The target is a response regulator from Hyalangium, possibly a single domain of it: MSGMSRTVLILEDDADIRAALSALLDDAGMTVAAAAHGLAGLELLERIDTPCLIFLDWLMPVMSGREFLECLRASPRTCTVPVVVMTAGESEPPPGIAAFLRKPFGISQVHELLARYCDRGHGESPWTDA

The starting binder is a nanobody, numbered sequentially along its chain: QVQLQESGGGLVQPGGSLRLSCAASGSVSFDYFAGWYRQVPGKERELVATISRSGSTNFADSARGRFTISRGNAKNTVYLQMNNLKPEDTAVYYCWSFSPGGGLRFTWGQGTQVTVSS

Structure prediction before any mutation:
């Protein structure tokens, strides 16, 4: 029973960035769910455990990052899930997010966010020997 | 139990038009996101059109410029106006509704067949 959620959701329309971030998160021991746009992300959220962290591309087709974030905040299940907004553009950070990452961003930034929001420290589970 | 029901499908010649309607019942509404998927048997479904809470619309490249999507004033109906139809538009069309309240919930319609044949 370590960690309440080890799932990270990635919404990123660039297939190469999506694959690279997925691999990084998988190597860090996370369960990764990934989608190319916001609507597909909402479909995944219906089927997965509530994520400990969401990486959200701000500009996406079909459903923008802003529209997706609004949906998350309107639902009690997801309104408090930490969101990292990723952008290549000049957008100002929206309110109520965990972090705002300009592309390209480094591996250490991702690891710091995982430690802060997805820490499955052994102290969280009464059944672990840590 | 049926909560979304499509109507307006049928057989049409290339270049023709159809208007699909989707009626919501019970606790289902089109307040947030709504839209249409289509599916040809044996292929992955394709997102055709979406309409956001604010009324912003988005379309698949294959539909852009030919299709429009709208909601009725009471937000219990969504429409897909399809113009200049092509054989490639032949599919079963499904409406859907998404609501974040109470949990993240998708509701799907029953489907209506659109056939465009020369």
């Amino acid at each position: 029973m370590s960690g309440m959620s080890r799932t990270v959701l990635i919404l990123e329309d660039d297939a190469d960035i999506r694959a690279a971030l997925s691999a990084l998160l998988d190597d860090a021991g996370m369960t990764v769910a990934a989608a190319a746009h916001g609507l597909a992300g909402l479909e995944l959220l219906e089927r997965i455990d509530t994520p400990c962290l969401i990486f959200l591309d701000w500009l996406m087709p079909v459903m923008s990052g802003r529209e997706f974030l609004e949906c998350l905040r309107a639902s009690p299940r997801t309104c408090t899930v930490p969101v990292v907004v990723m952008t290549a553009g000049e957008s100002e950070p929206p309110p109520g997010i965990a972090a705002f990452l300009r592309k390209p961003f480094g591996i250490s930034q991702v690891h710091e966010l995982l430690a802060r929001y997805c820490d499955r420290g052994h102290g969280e589970s009464p059944w672990t020997d840590a | 139990q049926v909560q979304l029901q499509e109507s307006g499908g049928g057989l049409v010649q290339p270049g023709g038009s159809l208007r699909l309607s989707c009626a919501a019942s019970g606790s289902v509404s089109f307040d947030y996101f709504a839209g249409w998927y289509r599916q040809v048997p044996g292929k992955e479904r394709e997102l055709v059109a979406t309409i956001s809470r604010s009324g912003s619309t988005n379309f698949a490249d294959s539909a852009r410029g030919r299709f429009t999507i709208s909601r009725g004033n009471a937000k219990n109906t969504v429409y897909l106006q399809m113009n200049n139809l092509k054989p490639e538009d032949t599919a079963v069309y499904y409406c859907w509704s998404f609501s974040p309240g109470g949990g993240l919930r998708f509701t799907w319609g029953q489907g209506t067949q659109v056939t465009v044949s020369s």

All structures and outcomes here are computed, not measured, with each effect judged by comparing predicted interfaces.

## Mutant 1

D31G + N58Y is predicted to be harmless, leaving the interface about as good as before. Binder position 31, in CDR1, has no steady target contact with either residue. In CDR2, N58 packs against target V62 and hydrogen-bonds to its backbone. Tyrosine gives up that bond but lies against both P61 and V62, while binder Y32 picks up target C71. These gains and losses may cancel. The starting design remains the template, the best design so far, on which the next mutant is built.

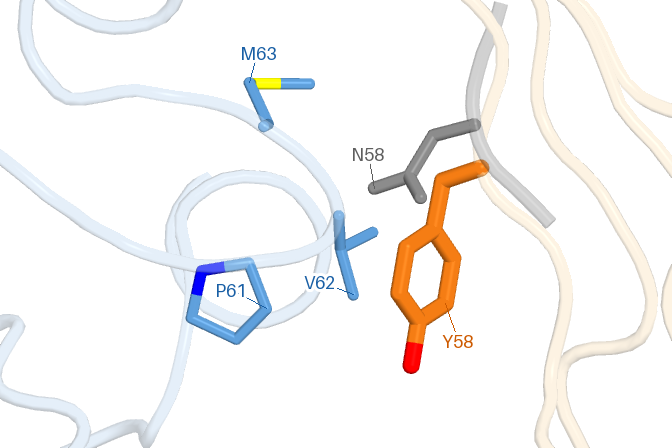
N58Y beside target P61, V62 and M63, with the old side chain gray, the new one orange and target residues blue. In every panel, a dashed line is a polar contact in that particular model; a bond that most other predictions lack is treated as absent in the text.

## Mutant 2

With P100Q + F106D, computed binding goes down. Both changes are in CDR3. In the template, P100 rests on target A74 and S75, with a backbone hydrogen bond to S75, and F106 covers target L39, L42, E43 and E46. The mutant cannot be placed confidently. Aspartate would put a negative charge beside glutamates, and glutamine would loosen a loop that proline stiffens, so either could be responsible. Neither is kept.

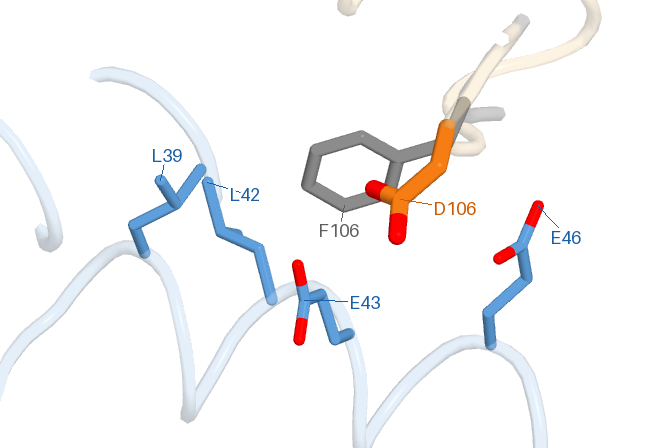
F106D near target L39, L42, E43 and E46, with the mutant laid onto the template's pose.

## Mutant 3

The modelled interface improves with D31G + Y32W + T50K. In CDR2, T50 only grazes target V62, whereas lysine reaches far enough to hydrogen-bond to the V62 backbone, pack on M63 and form a salt bridge with E67. In CDR1, the larger ring of W32 adds target C71 to the existing A74 contact. G31 still makes no steady contact. Lysine's chemistry suits this acidic spot, although the changes are not tested separately. This mutant becomes the template.

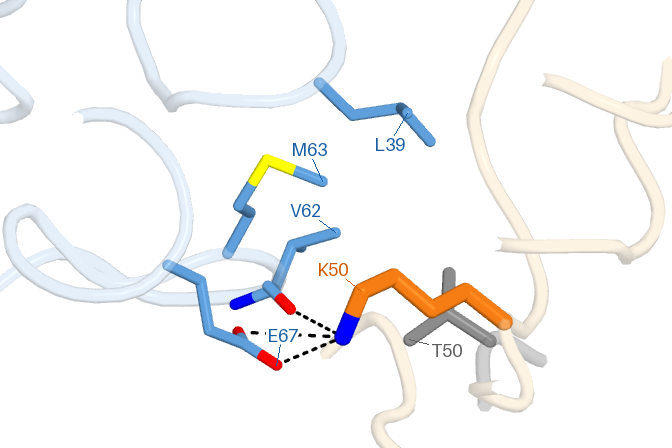
T50K among target L39, V62, M63 and E67.

## Mutant 4

W96Y + G103T + L104F is predicted to be very harmful. In the template's CDR3, W96 contacts target L39, G103 brushes S75 and R77, and L104 sits against L45, S75 and T78. No reliable pose emerges for the mutant. Phenylalanine may be too bulky at 104, or the loop may need glycine's flexibility at 103, but the effects cannot be separated. The template stands.

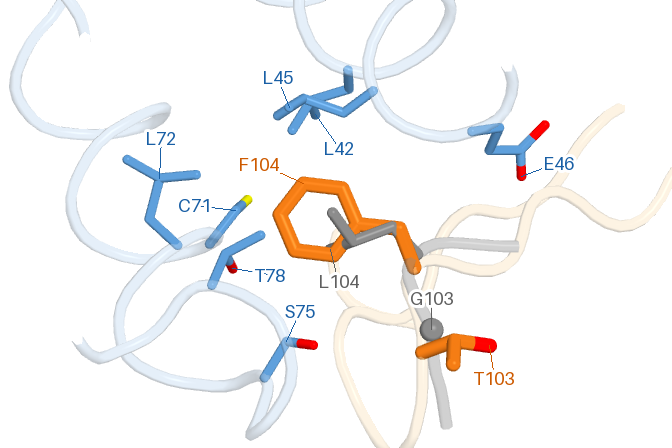
L104F and G103T near target L42, L45, E46, C71, L72, S75 and T78.

## Mutant 5

For F33I + N58Y, computed binding goes up sharply. F33, in CDR1, packs on target M63 and C71, while the smaller isoleucine only skims L42, M63, E67 and C71. Y58 keeps the contact with target V62. In the framework, binder Y37 loses target L39 and binder L47 loses V62.

These contacts do not explain the gain. N58Y made little difference in mutant 1, which hints that F33I matters, perhaps by relieving crowding, but that was a different template. Both changes are carried forward.

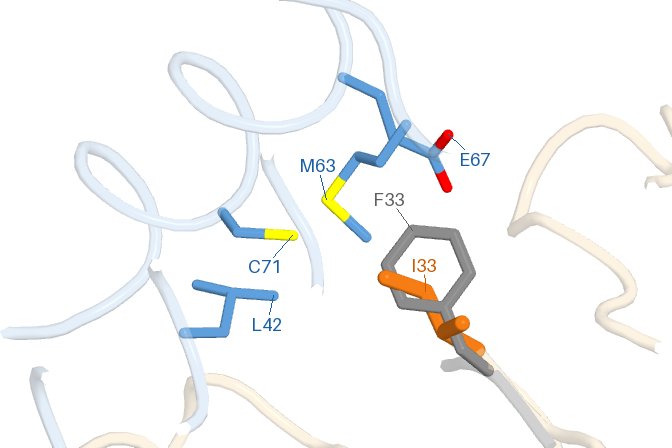
F33I facing target L42, M63, E67 and C71.

## Mutant 6

The predicted effect of G101E + F106L is strongly negative. Binder G101, in CDR3, has no steady partner, while F106 spans target L39, L42, E43 and E46. The mutant's placement is uncertain. Leucine is still hydrophobic but may not replace the ring's broad, flat surface, and glutamate adds a negative charge against an already acidic target. Both changes are dropped.

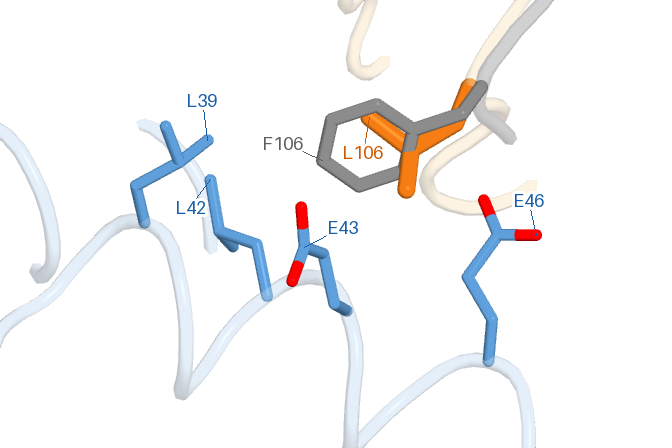
F106L beside target L39, L42, E43 and E46.

## Mutant 7

G101W + L104N + F106H makes the modelled interface deteriorate severely, and no trustworthy pose remains. Binder L104 and F106 normally cover target L39, L42 and L45 between them. Asparagine and histidine are more polar and probably cover these leucines poorly, though the bulky tryptophan at 101 could also contribute. The template is unchanged.

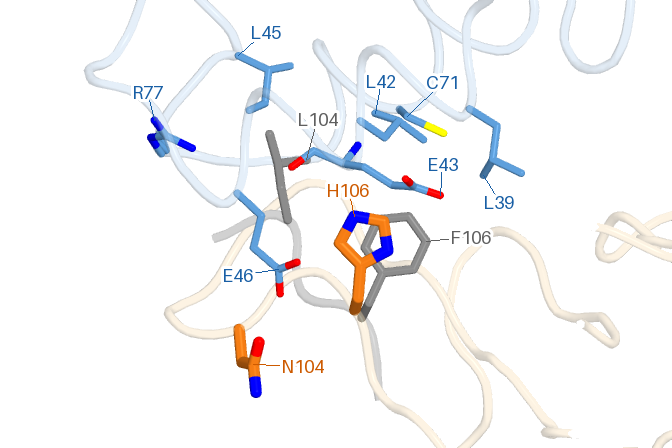
F106H and L104N, laid onto the template's pose, near target L39, L42, E43, L45, E46, C71 and R77.

## Mutant 8

Computed binding goes down steeply with K50R + F98I, and the model cannot settle on a pose. Arginine keeps the charge of binder K50, but its broad tip may not fit between the target's V62 backbone and E67. In CDR3, isoleucine removes the F98 ring that rests on target L42 and C71. Either could explain the loss, and neither is retained.

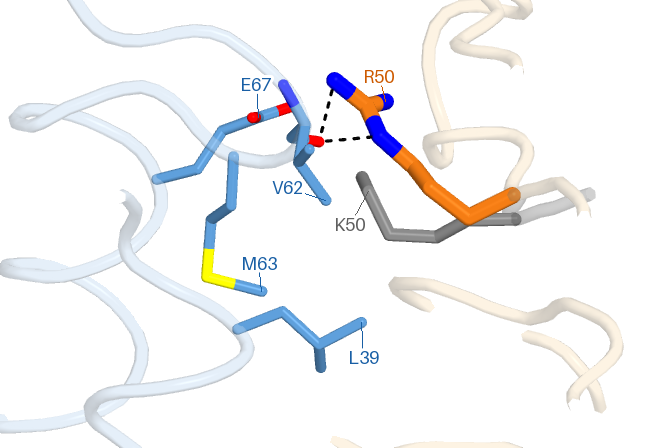
K50R near target L39, V62, M63 and E67.

## Mutant 9

S29T is predicted to be harmful. Neither serine nor threonine at this CDR1 position touches the target steadily, so contacts offer no explanation. The branched threonine might shift the loop's preferred shape. The template keeps S29.

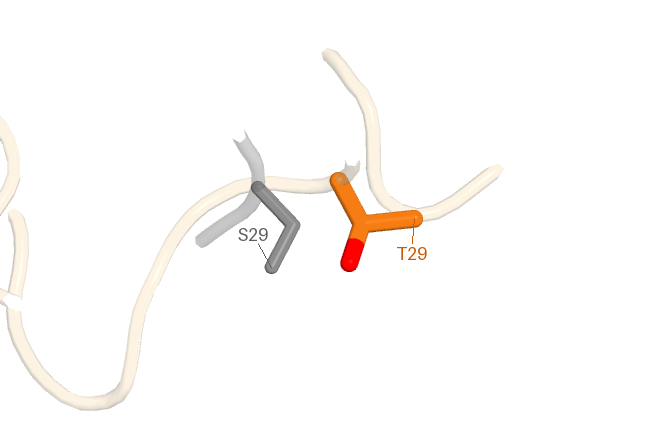
S29T, with no target residue close enough to be drawn.

## Mutant 10

W32Y + S54D + S99T leaves computed binding about level. Binder W32 packs on target C71 and A74, whereas tyrosine touches them and E70 only lightly. Positions 54 in CDR2 and 99 in CDR3 have no steady contacts before or after. Elsewhere, binder L47 regains target V62 and binder S52 hydrogen-bonds to E67, possibly offsetting the looser packing. The changes are not carried forward.

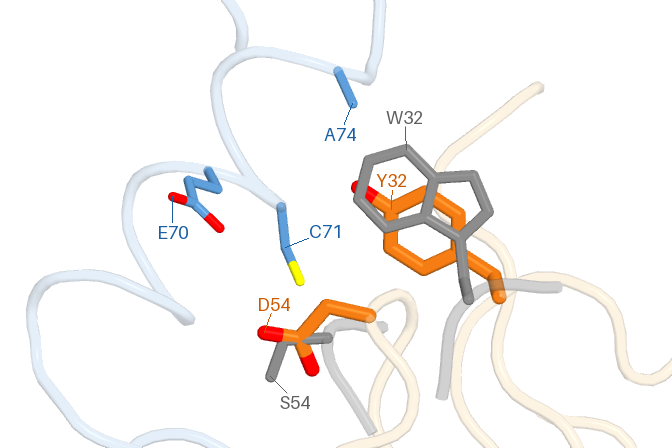
W32Y and S54D, shown with target E70, C71 and A74.

## Mutant 11

S52K + F106N has a strongly negative predicted effect. S52, in CDR2, just reaches target E67, so lysine might seem a natural partner, but binder K50 already pairs with that glutamate. Asparagine at 106 removes the ring covering target L39 and L42. With no dependable pose, the cause is uncertain, although every mutant so far that replaces F106 has lost its pose. The template stays.

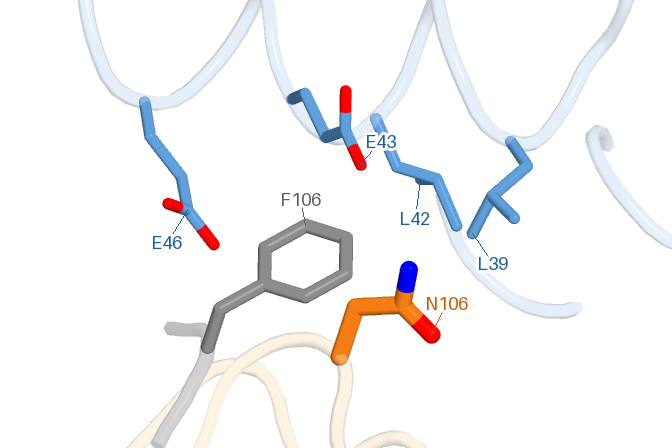
F106N next to target L39, L42, E43 and E46.

## Mutant 12

W96M is predicted to be helpful. Methionine packs on target L39 as tryptophan did, and the salt bridge between binder framework residue R45 and target E43 disappears. The contacts alone do not account for the improvement, but a slimmer, flexible hydrophobic side chain may fit L39 more comfortably. This single change enters the template.

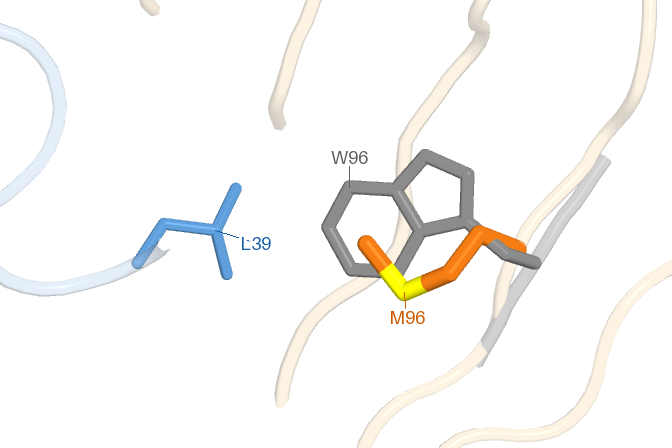
W96M against target L39.

## Mutant 13

With S54D + L104I, the modelled interface improves. Binder L104 contacts target L45 and S75 in this template. Isoleucine, which branches closer to the backbone, keeps both and adds L42 and E46. D54 has no steady target contact, but binder S52 gains a hydrogen bond to E67, as it did in mutant 10, which also carried S54D. Better packing and an indirect effect on CDR2 are both plausible, and both changes are adopted.

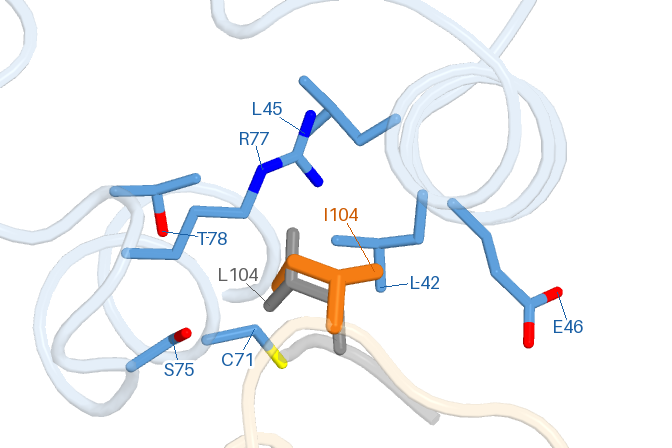
L104I among target L42, L45, E46, C71, S75, R77 and T78.

## Mutant 14

G101L is predicted to be harmless, with no clear gain. Like glycine, leucine only brushes target A74 and P76, although neighbouring binder P100 gains a contact with C71. The position seems to lie at the rim, where a side chain buries little surface. The template keeps glycine.

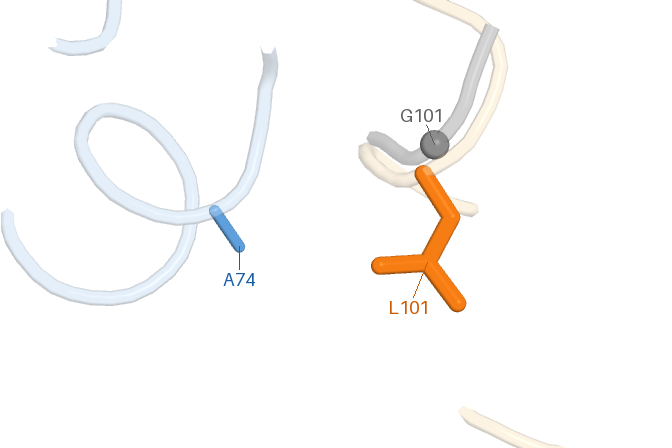
G101L near target A74.

## Mutant 15

For G101I, the predicted effect is neutral. Isoleucine makes the same glancing contacts with target A74 and P76, and binder P100 again reaches C71. This tolerance suggests that losing glycine at 101 is not by itself what hurt mutants 6 and 7. The change is not kept.

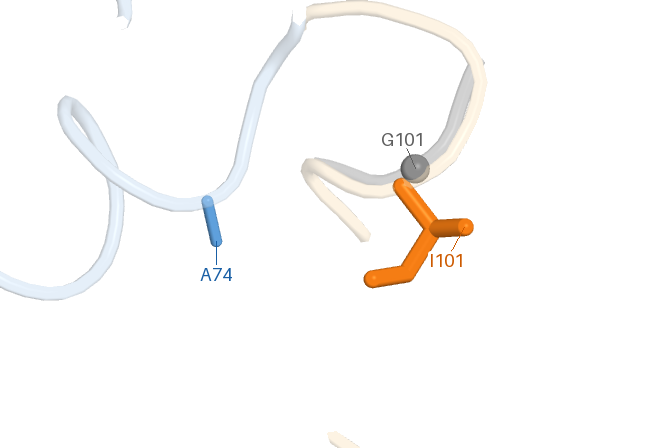
G101I near target A74.

## Mutant 16

Y58I + I104L brings computed binding down. Binder I58 still packs on target V62, though without an aromatic face. L104 retains target L42, L45 and S75 but trades E46 for T78, and binder P100 stops packing on S75. This fits a preference for isoleucine at 104, but the loss of Y58 may matter as well. The template is retained.

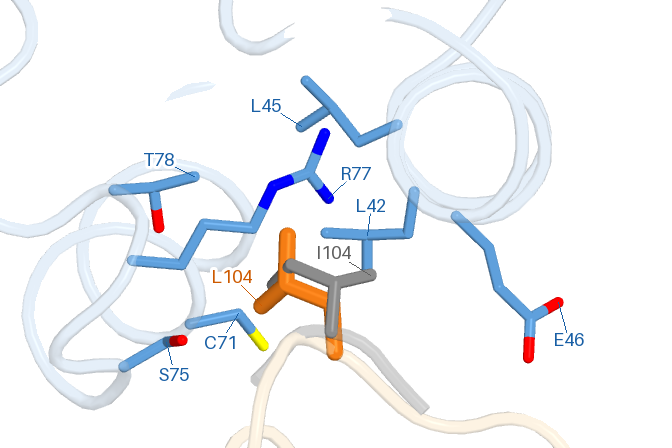
I104L among target L42, L45, E46, C71, S75, R77 and T78.

## What the target wants

The best design is mutant 13, carrying D31G + Y32W + F33I + T50K + S54D + N58Y + W96M + L104I. Its interface is confidently modelled, and its predicted binding is far better than that of the starting design.

Its sequence is: QVQLQESGGGLVQPGGSLRLSCAASGSVSFGWIAGWYRQVPGKERELVAKISRDGSTYFADSARGRFTISRGNAKNTVYLQMNNLKPEDTAVYYCMSFSPGGGIRFTWGQGTQVTVSS

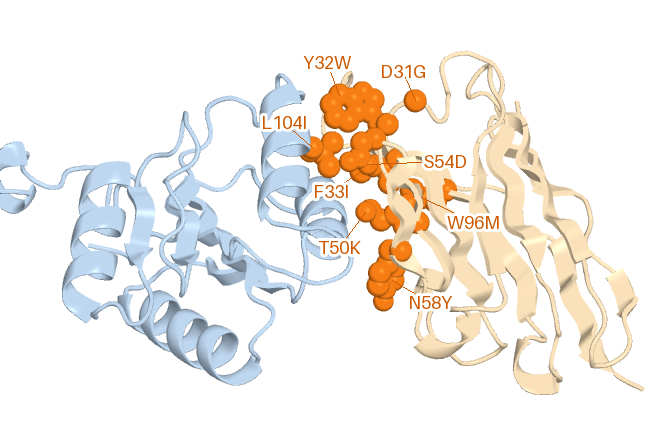
The final complex, with the target pale blue, the binder pale orange and side chains that differ from the start as orange spheres.

The predictions favor a hydrophobic CDR3 laid over target L39, L42, L45 and C71. That means aromatic rings at binder positions 98 and 106, isoleucine at 104, and P100 against target A74 and S75. Slimmer hydrophobic residues appear to suit the neighbouring positions: methionine at 96 and, less certainly, isoleucine at 33. Binder W32 covers target C71 and A74, and Y58 rests on V62.

The target's glutamates call for positive charges and hydrogen-bond donors. Binder K50 pairs with E67 while bonding to the V62 backbone, S52 also bonds to E67, R53 pairs with E70, and Y37 bonds to E43.

The predictions argue against replacing F106, putting polar or aromatic residues at 104, or altering K50 and F98, though all of this evidence comes from combined changes. Aliphatic bulk at 101 brings no clear benefit, and S29T shows that even a conservative change away from the contact surface can lower computed binding.